Mutating a minibinder against a cyanobacterial DNA 5'-3' helicase

The binder covers a surface of helices and loops on a DNA 5'-3' helicase from Cyanobacteriota, where exposed hydrophobic side chains lie among charged and polar ones. The sequence shown may be a single domain of that protein. Every structure and binding effect described here is predicted by computation, not measured.

Target sequence: MNNHLLPQNIEAEESILGGILLDPHAISRVADMLPNEAFYVMAHQQIYQAALDLYHKDQPCDFMTVKSWLKDHRIFTKVGGENKLTQLLDRTVSAVNIDRYATLVVDKYQRRLLINAAREIEELGYDTVTALPSVLEQSEEKLFKVTVDRKRPFSTSTYS

Starting minibinder, 65 residues: GVTIRKILDEDGKPKYVEMENENGEKIVLDIGADYDEEDIEWLREQMLKVYPDMTLEEFNALFDQ

The binder's three strands lie over the target's N-terminal loop, around Leu5, and over its Tyr40 to Met42 loop. The binder's first helix reaches target Thr77 and Lys78. Each step mutates the incumbent, the best design so far, and is compared with it.

Step 1. R5N with Y16N is predicted to diminish binding, and the starting design stays. In the binder's second strand, Tyr16 rests against target Ile10, Val41 and His44 and hydrogen-bonds to Glu14 and Lys84; the shorter Asn only grazes Ile10 and Val41. In the first strand, Asn5 keeps target Leu5 but loses His4. Lost reach at either position could account for the result.

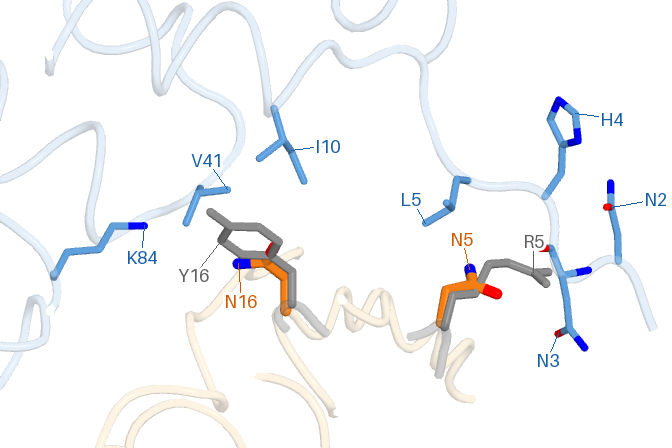
R5N and Y16N near target His4, Leu5, Ile10 and Val41, with old side chains gray, new ones orange and target residues blue. The close-ups each come from a single predicted structure, whose polar contacts are dashed; the discussion ignores those that don't recur across predictions.

Step 2. Computed binding goes down sharply with I7L, K15Y and D30S, which are discarded. In the incumbent, Ile7 contacts target Leu5, while binder Lys15 and Asp30 form salt bridges with target Glu14 and Lys84, respectively. The mutant cannot be placed reliably on the target, so its contacts are unknown. Removing those charges is a plausible cause, though the change at position 7 may also matter.

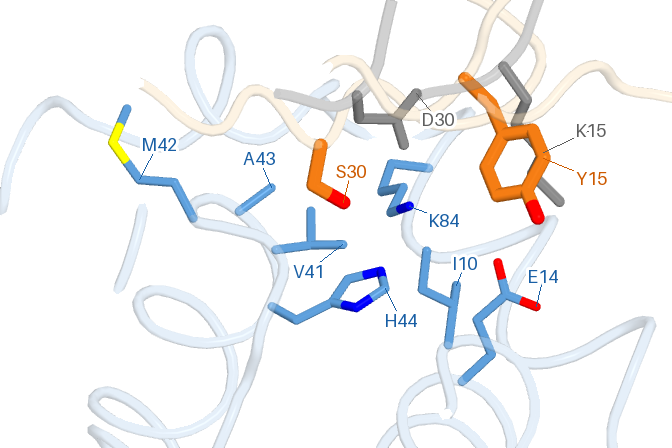
D30S and K15Y, laid onto the incumbent's pose, near target Glu14 and Lys84.

Step 3. I7Y with V28M is predicted to be severely damaging and is dropped. Binder Val28, in the third strand, fits against target Tyr40 and Val41 and shares a backbone hydrogen bond with Met42. No dependable model of the mutant complex emerges. A long Met may disturb that close backbone pairing, or a Tyr ring may not fit where Ile7 meets target Leu5.

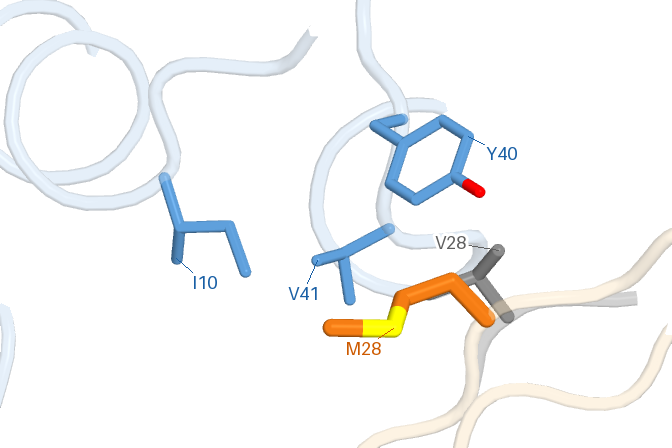
V28M beside target Ile10, Tyr40 and Val41.

Step 4. Together, E18D, I27P and L29V are expected to reduce affinity greatly, so the incumbent stands. Binder Glu18 hydrogen-bonds to target Tyr40, and binder Ile27 and Leu29 both touch target Met42. How the mutant would sit is uncertain. Asp and Val shorten their side chains, and Pro, lacking a backbone NH, tends to disrupt a strand; any of these could contribute.

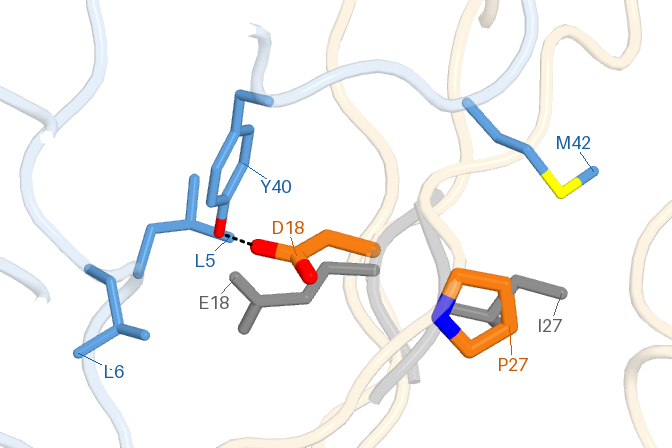
E18D and I27P with target Leu5, Leu6, Tyr40 and Met42.

Step 5. E20A and V28L are predicted to diminish binding markedly and are not kept. Ala cannot make the salt bridge from binder Glu20 to target Arg119, and Leu replaces a compact, strand-favoring Val beside target Tyr40 and Val41. Without a trustworthy pose, both explanations remain conjecture.

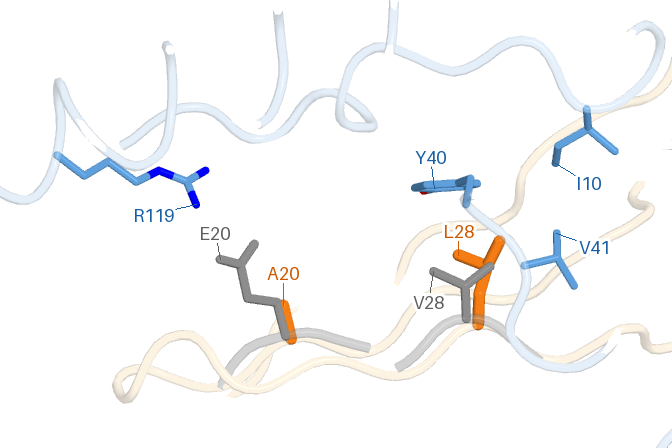
V28L and E20A, superimposed on the incumbent's pose, with target Tyr40, Val41 and Arg119.

Step 6. K15Q with D34H is predicted to be advantageous, and the mutant becomes the incumbent. Binder Lys15 pairs with target Glu14 but also lies near the positive Arg91. Neutral Gln only brushes Glu14, so relief of repulsion may outweigh the lost salt bridge. In a binder loop, Asp34 grazes target Asn83 and His34 makes no lasting contact; its share cannot be separated.

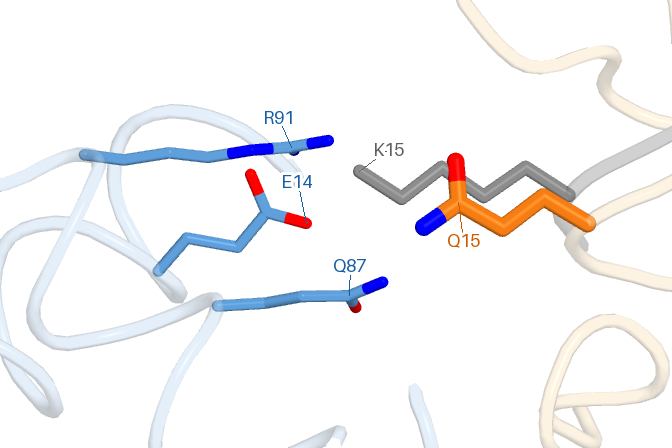
K15Q near target Glu14, Gln87 and Arg91.

Step 7. With Q15D, E18S and G24Q, computed binding goes down steeply, and none is retained. Binder Asp15 puts a negative charge near target Glu14. Ser18 keeps the hydrogen bond to target Tyr40 but lacks Glu's packing against Leu5, Leu6 and Tyr40 and its bond to the Leu6 backbone. Repulsion and lost reach probably outweigh the new contact between binder Gln24 and target Arg119.

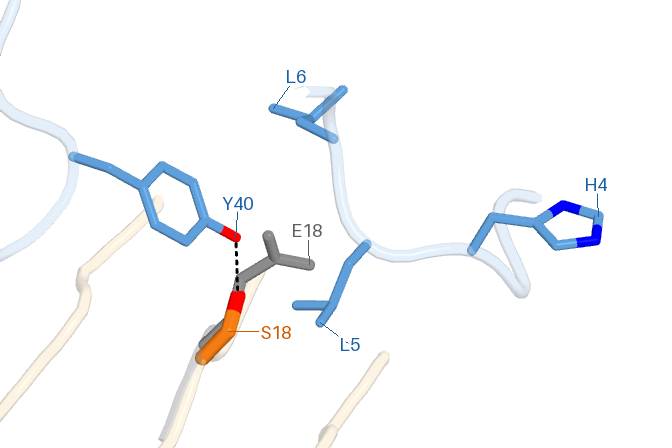
E18S beside target His4, Leu5, Leu6 and Tyr40.

Step 8. I27V and A33G are expected to reduce affinity and are set aside. Val27, a carbon smaller than Ile, scarcely reaches target Met42. Gly33 trades a faint contact with target Gly80 for one with Asn83 and may loosen the binder's loop. Added contacts elsewhere, including binder Tyr35 with target Gly80, apparently do not compensate.

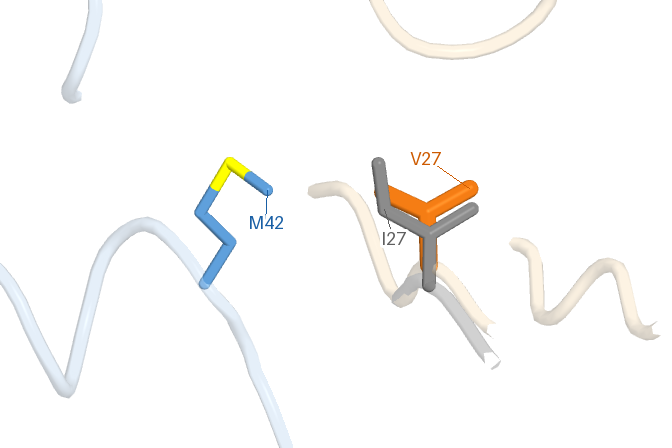
I27V next to target Met42.

Step 9. A33Q alone is predicted to boost binding and is carried forward. Where Ala hardly reaches target Gly80, Gln extends from the binder's loop to lie against Gly80 and Lys84 and hydrogen-bond with Asn83 and Gln87. An amide that both donates and accepts hydrogen bonds seems well matched to this polar patch, even though binder Trp42 loses touch with target Met42.

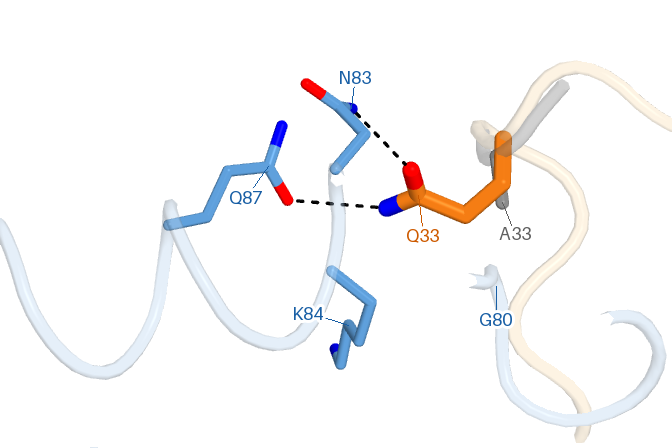
A33Q among target Gly80, Asn83, Lys84 and Gln87.

Step 10. The pair Y16F and Q33A is predicted to be damaging, leaving the incumbent in place. Phe16 still meets target Ile10 and Val41, but it loses His44 and has no hydroxyl for Glu14 and Lys84. Ala33 undoes the gain of step 9, which could by itself explain the decline, so the value of the hydroxyl remains unsettled.

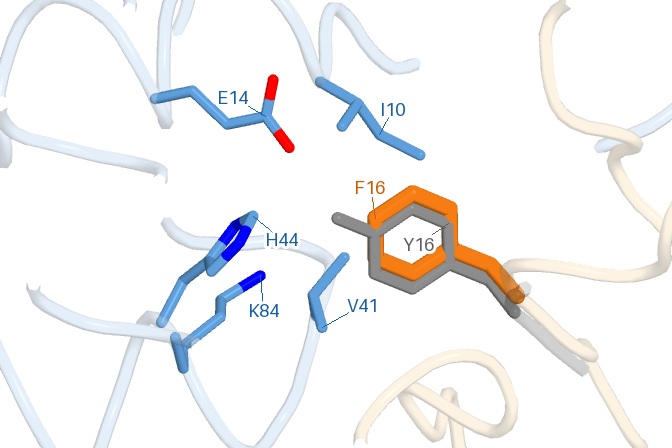
Y16F with target Ile10, Glu14, Val41, His44 and Lys84.

Step 11. Computed binding goes up with K26F, L29I and L43F, and all three enter the incumbent. On the third strand, Lys26 contacts only target Leu6, whereas Phe also covers Tyr40 and Arg112 and brings no positive charge near that arginine. In the binder's helix, Phe43 reaches target Met42 and Lys78, where Leu has no stable contact. Ile29 preserves the contact with target Met42. Broader nonpolar packing is the likely benefit, although no mutation is isolated.

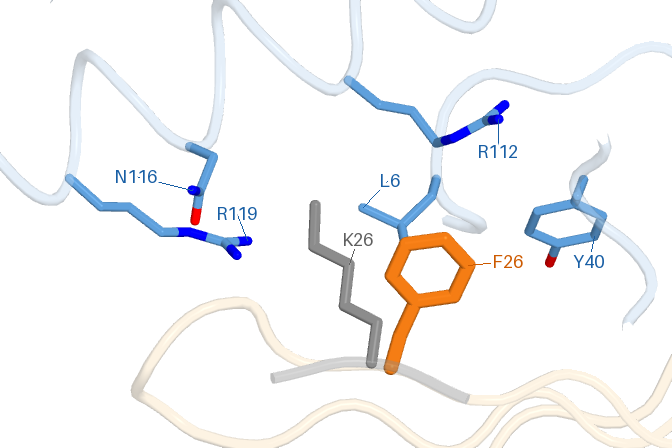
K26F near target Leu6, Tyr40 and Arg112.

Step 12. I7Y with F26K is expected to reduce affinity substantially and is rejected. Binder Ile7 now nestles among target Leu5, Ile10 and Tyr40, while Tyr only skims Leu5, Gln8 and Tyr40, suggesting a poor fit for the ring. Lys26 retains target Leu6 and Tyr40 but sets a like charge beside Arg112. Binder Glu18 also loses its bond to the target's Leu6 backbone.

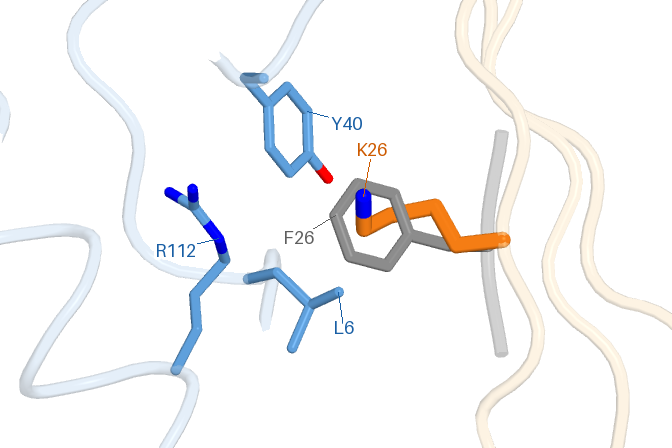
F26K beside target Leu6, Tyr40 and Arg112.

Step 13. E10W is predicted to be tolerated, with about the same computed binding, and the incumbent is unchanged. Glu10, in a binder loop, only grazes target Arg91, and Trp finds no consistent partner. The position appears too peripheral for the large ring to matter.

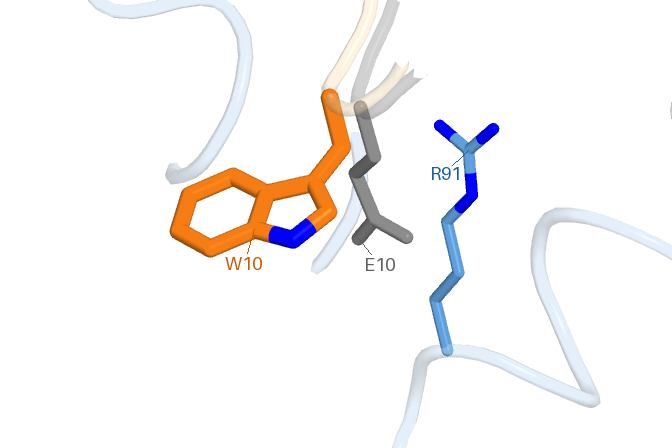
E10W near target Arg91.

Step 14. On its own, Y16I is predicted to diminish binding, so Tyr stays. Ile makes only glancing contact with target Ile10 and Val41 and cannot hydrogen-bond to Glu14 or Lys84. Binder Ile7 also loses target Tyr40. Hydrophobicity alone seems insufficient: like Asn in step 1, Ile lacks the reach of the aromatic ring.

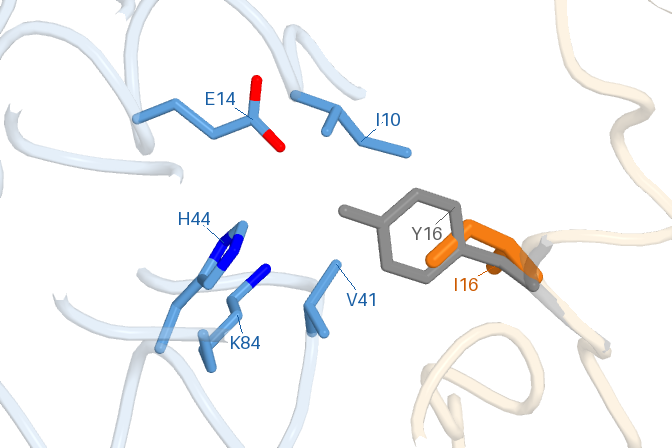
Y16I with target Ile10, Glu14, Val41 and Lys84.

Step 15. The combination N23Y, Y35S and W42D is predicted to be highly damaging and is dropped. Binder Trp42 spans target Met42 and Lys78, but Asp keeps only Lys78. Ser35 loses Tyr's contact with that lysine, and binder Asp39 loses its salt bridge to it. Loop position 23 stays marginal, near target Asn116. Stripping aromatic surface from around the lysine and methionine is the likeliest cause.

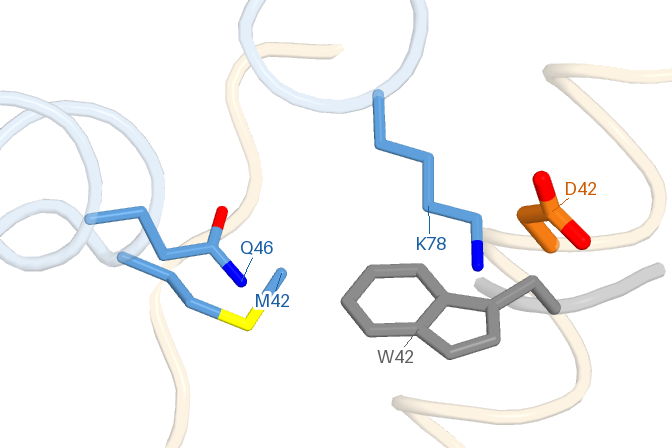
W42D beside target Met42, Gln46 and Lys78.

Step 16. Computed binding goes far down with I7L, N23Y and D39W, and the incumbent holds. In the helix, Asp39 hydrogen-bonds to target Thr77 and pairs with the charge of Lys78. Trp contacts Lys78 and bonds to its backbone, but forfeits Thr77 and the salt bridge. Leu7 keeps target Leu5 while losing Ile10 and Tyr40, and Tyr23 remains marginal. Lost charge pairing and poorer shape fit may both contribute.

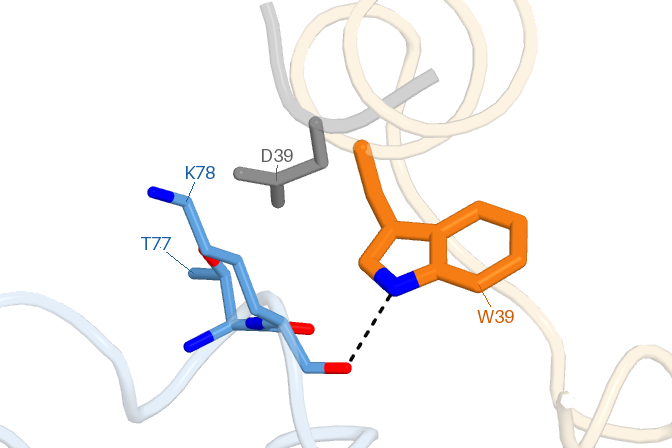
D39W next to target Thr77 and Lys78.

Step 17. R5Y leaves computed binding essentially level and is not adopted. Like Arg, Tyr lies along target His4 and Leu5 and hydrogen-bonds to the His4 backbone, which suggests that positive charge is dispensable here. It also engages target Asn3; the contacts do not explain why that brings no gain.

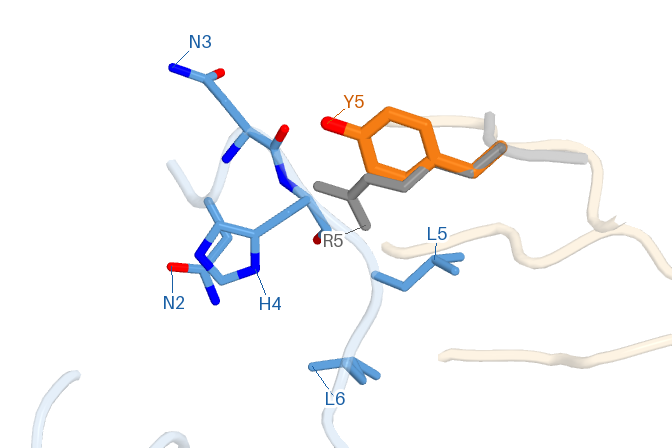
R5Y along target Asn3, His4 and Leu5.

Step 18. R5K with E18W is predicted to diminish binding strongly, and neither is kept. Trp18 still hydrogen-bonds to target Tyr40 and touches His4 and Leu5, but gives up Leu6, including the backbone bond. Lys5 loses target His4. Binder Ile7 and Phe26 also part from target Tyr40 and Arg112, respectively, as though the bulky indole displaces its neighbors.

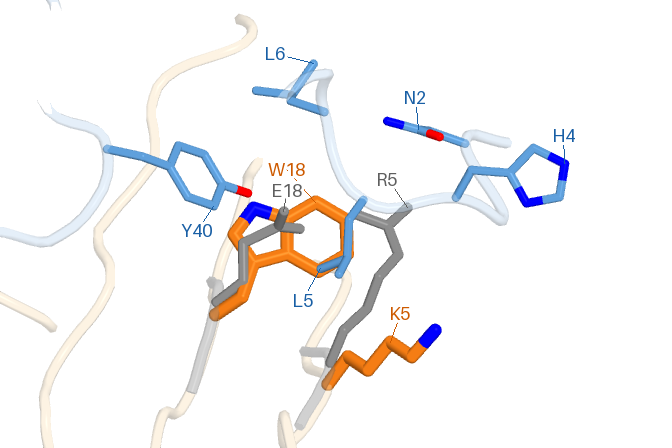
E18W and R5K with target His4, Leu5, Leu6 and Tyr40.

The best design is the incumbent from step 11, carrying K15Q, K26F, L29I, A33Q, D34H and L43F. Together these mutations are expected to enhance affinity greatly over the start, and the interface is modelled with confidence.

Final sequence: GVTIRKILDEDGKPQYVEMENENGEFIVIDIGQHYDEEDIEWFREQMLKVYPDMTLEEFNALFDQ

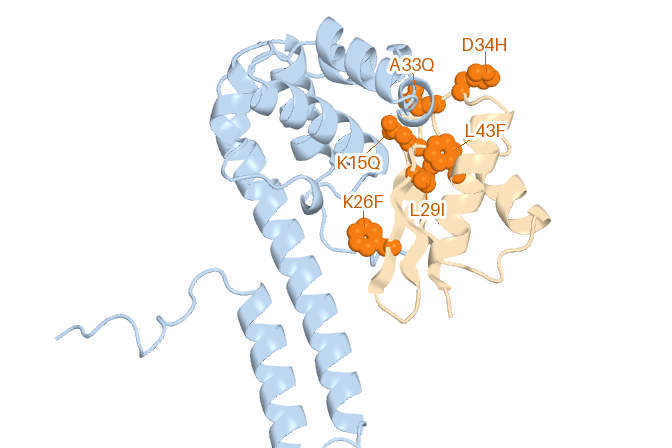
The whole final complex, with the target pale blue, the binder pale orange and side chains that differ from the start as orange spheres.

On this target, the predictions favor closely fitted hydrophobic side chains on the binder's strands. Ile7 sits against target Leu5, Ile10 and Tyr40, and Phe26 against target Leu6, Tyr40 and Arg112. Binder Ile27, Val28 and Ile29 line the target's Tyr40 to Met42 loop, with compact Val28 pairing through the backbone. Aromatic binder residues Trp42 and Phe43 cover target Met42 and Lys78, and binder Tyr35 adds to the lysine's cover.

Around that core, the predictions favor polar groups long enough to reach their partners: Tyr16 for target Glu14 and Lys84, with its ring on Ile10 and Val41; Glu18 for target Tyr40 and the Leu6 backbone; and Gln33, the one gain shown in isolation, for target Asn83 and Gln87. Acidic binder residues Glu20, Asp30 and Asp39 complement target Arg119, Lys84 and Lys78, respectively.

Binder positions 5 and 10 accept Tyr and Trp, respectively, without predicted benefit. The predictions disfavor losing the ring at 16. On the less certain evidence of combined mutations, they also disfavor either charge at 15, Lys at 26, replacing Ile7 or Glu18, enlarging Val28, putting Pro in the third strand, and removing the interface's acidic or aromatic side chains.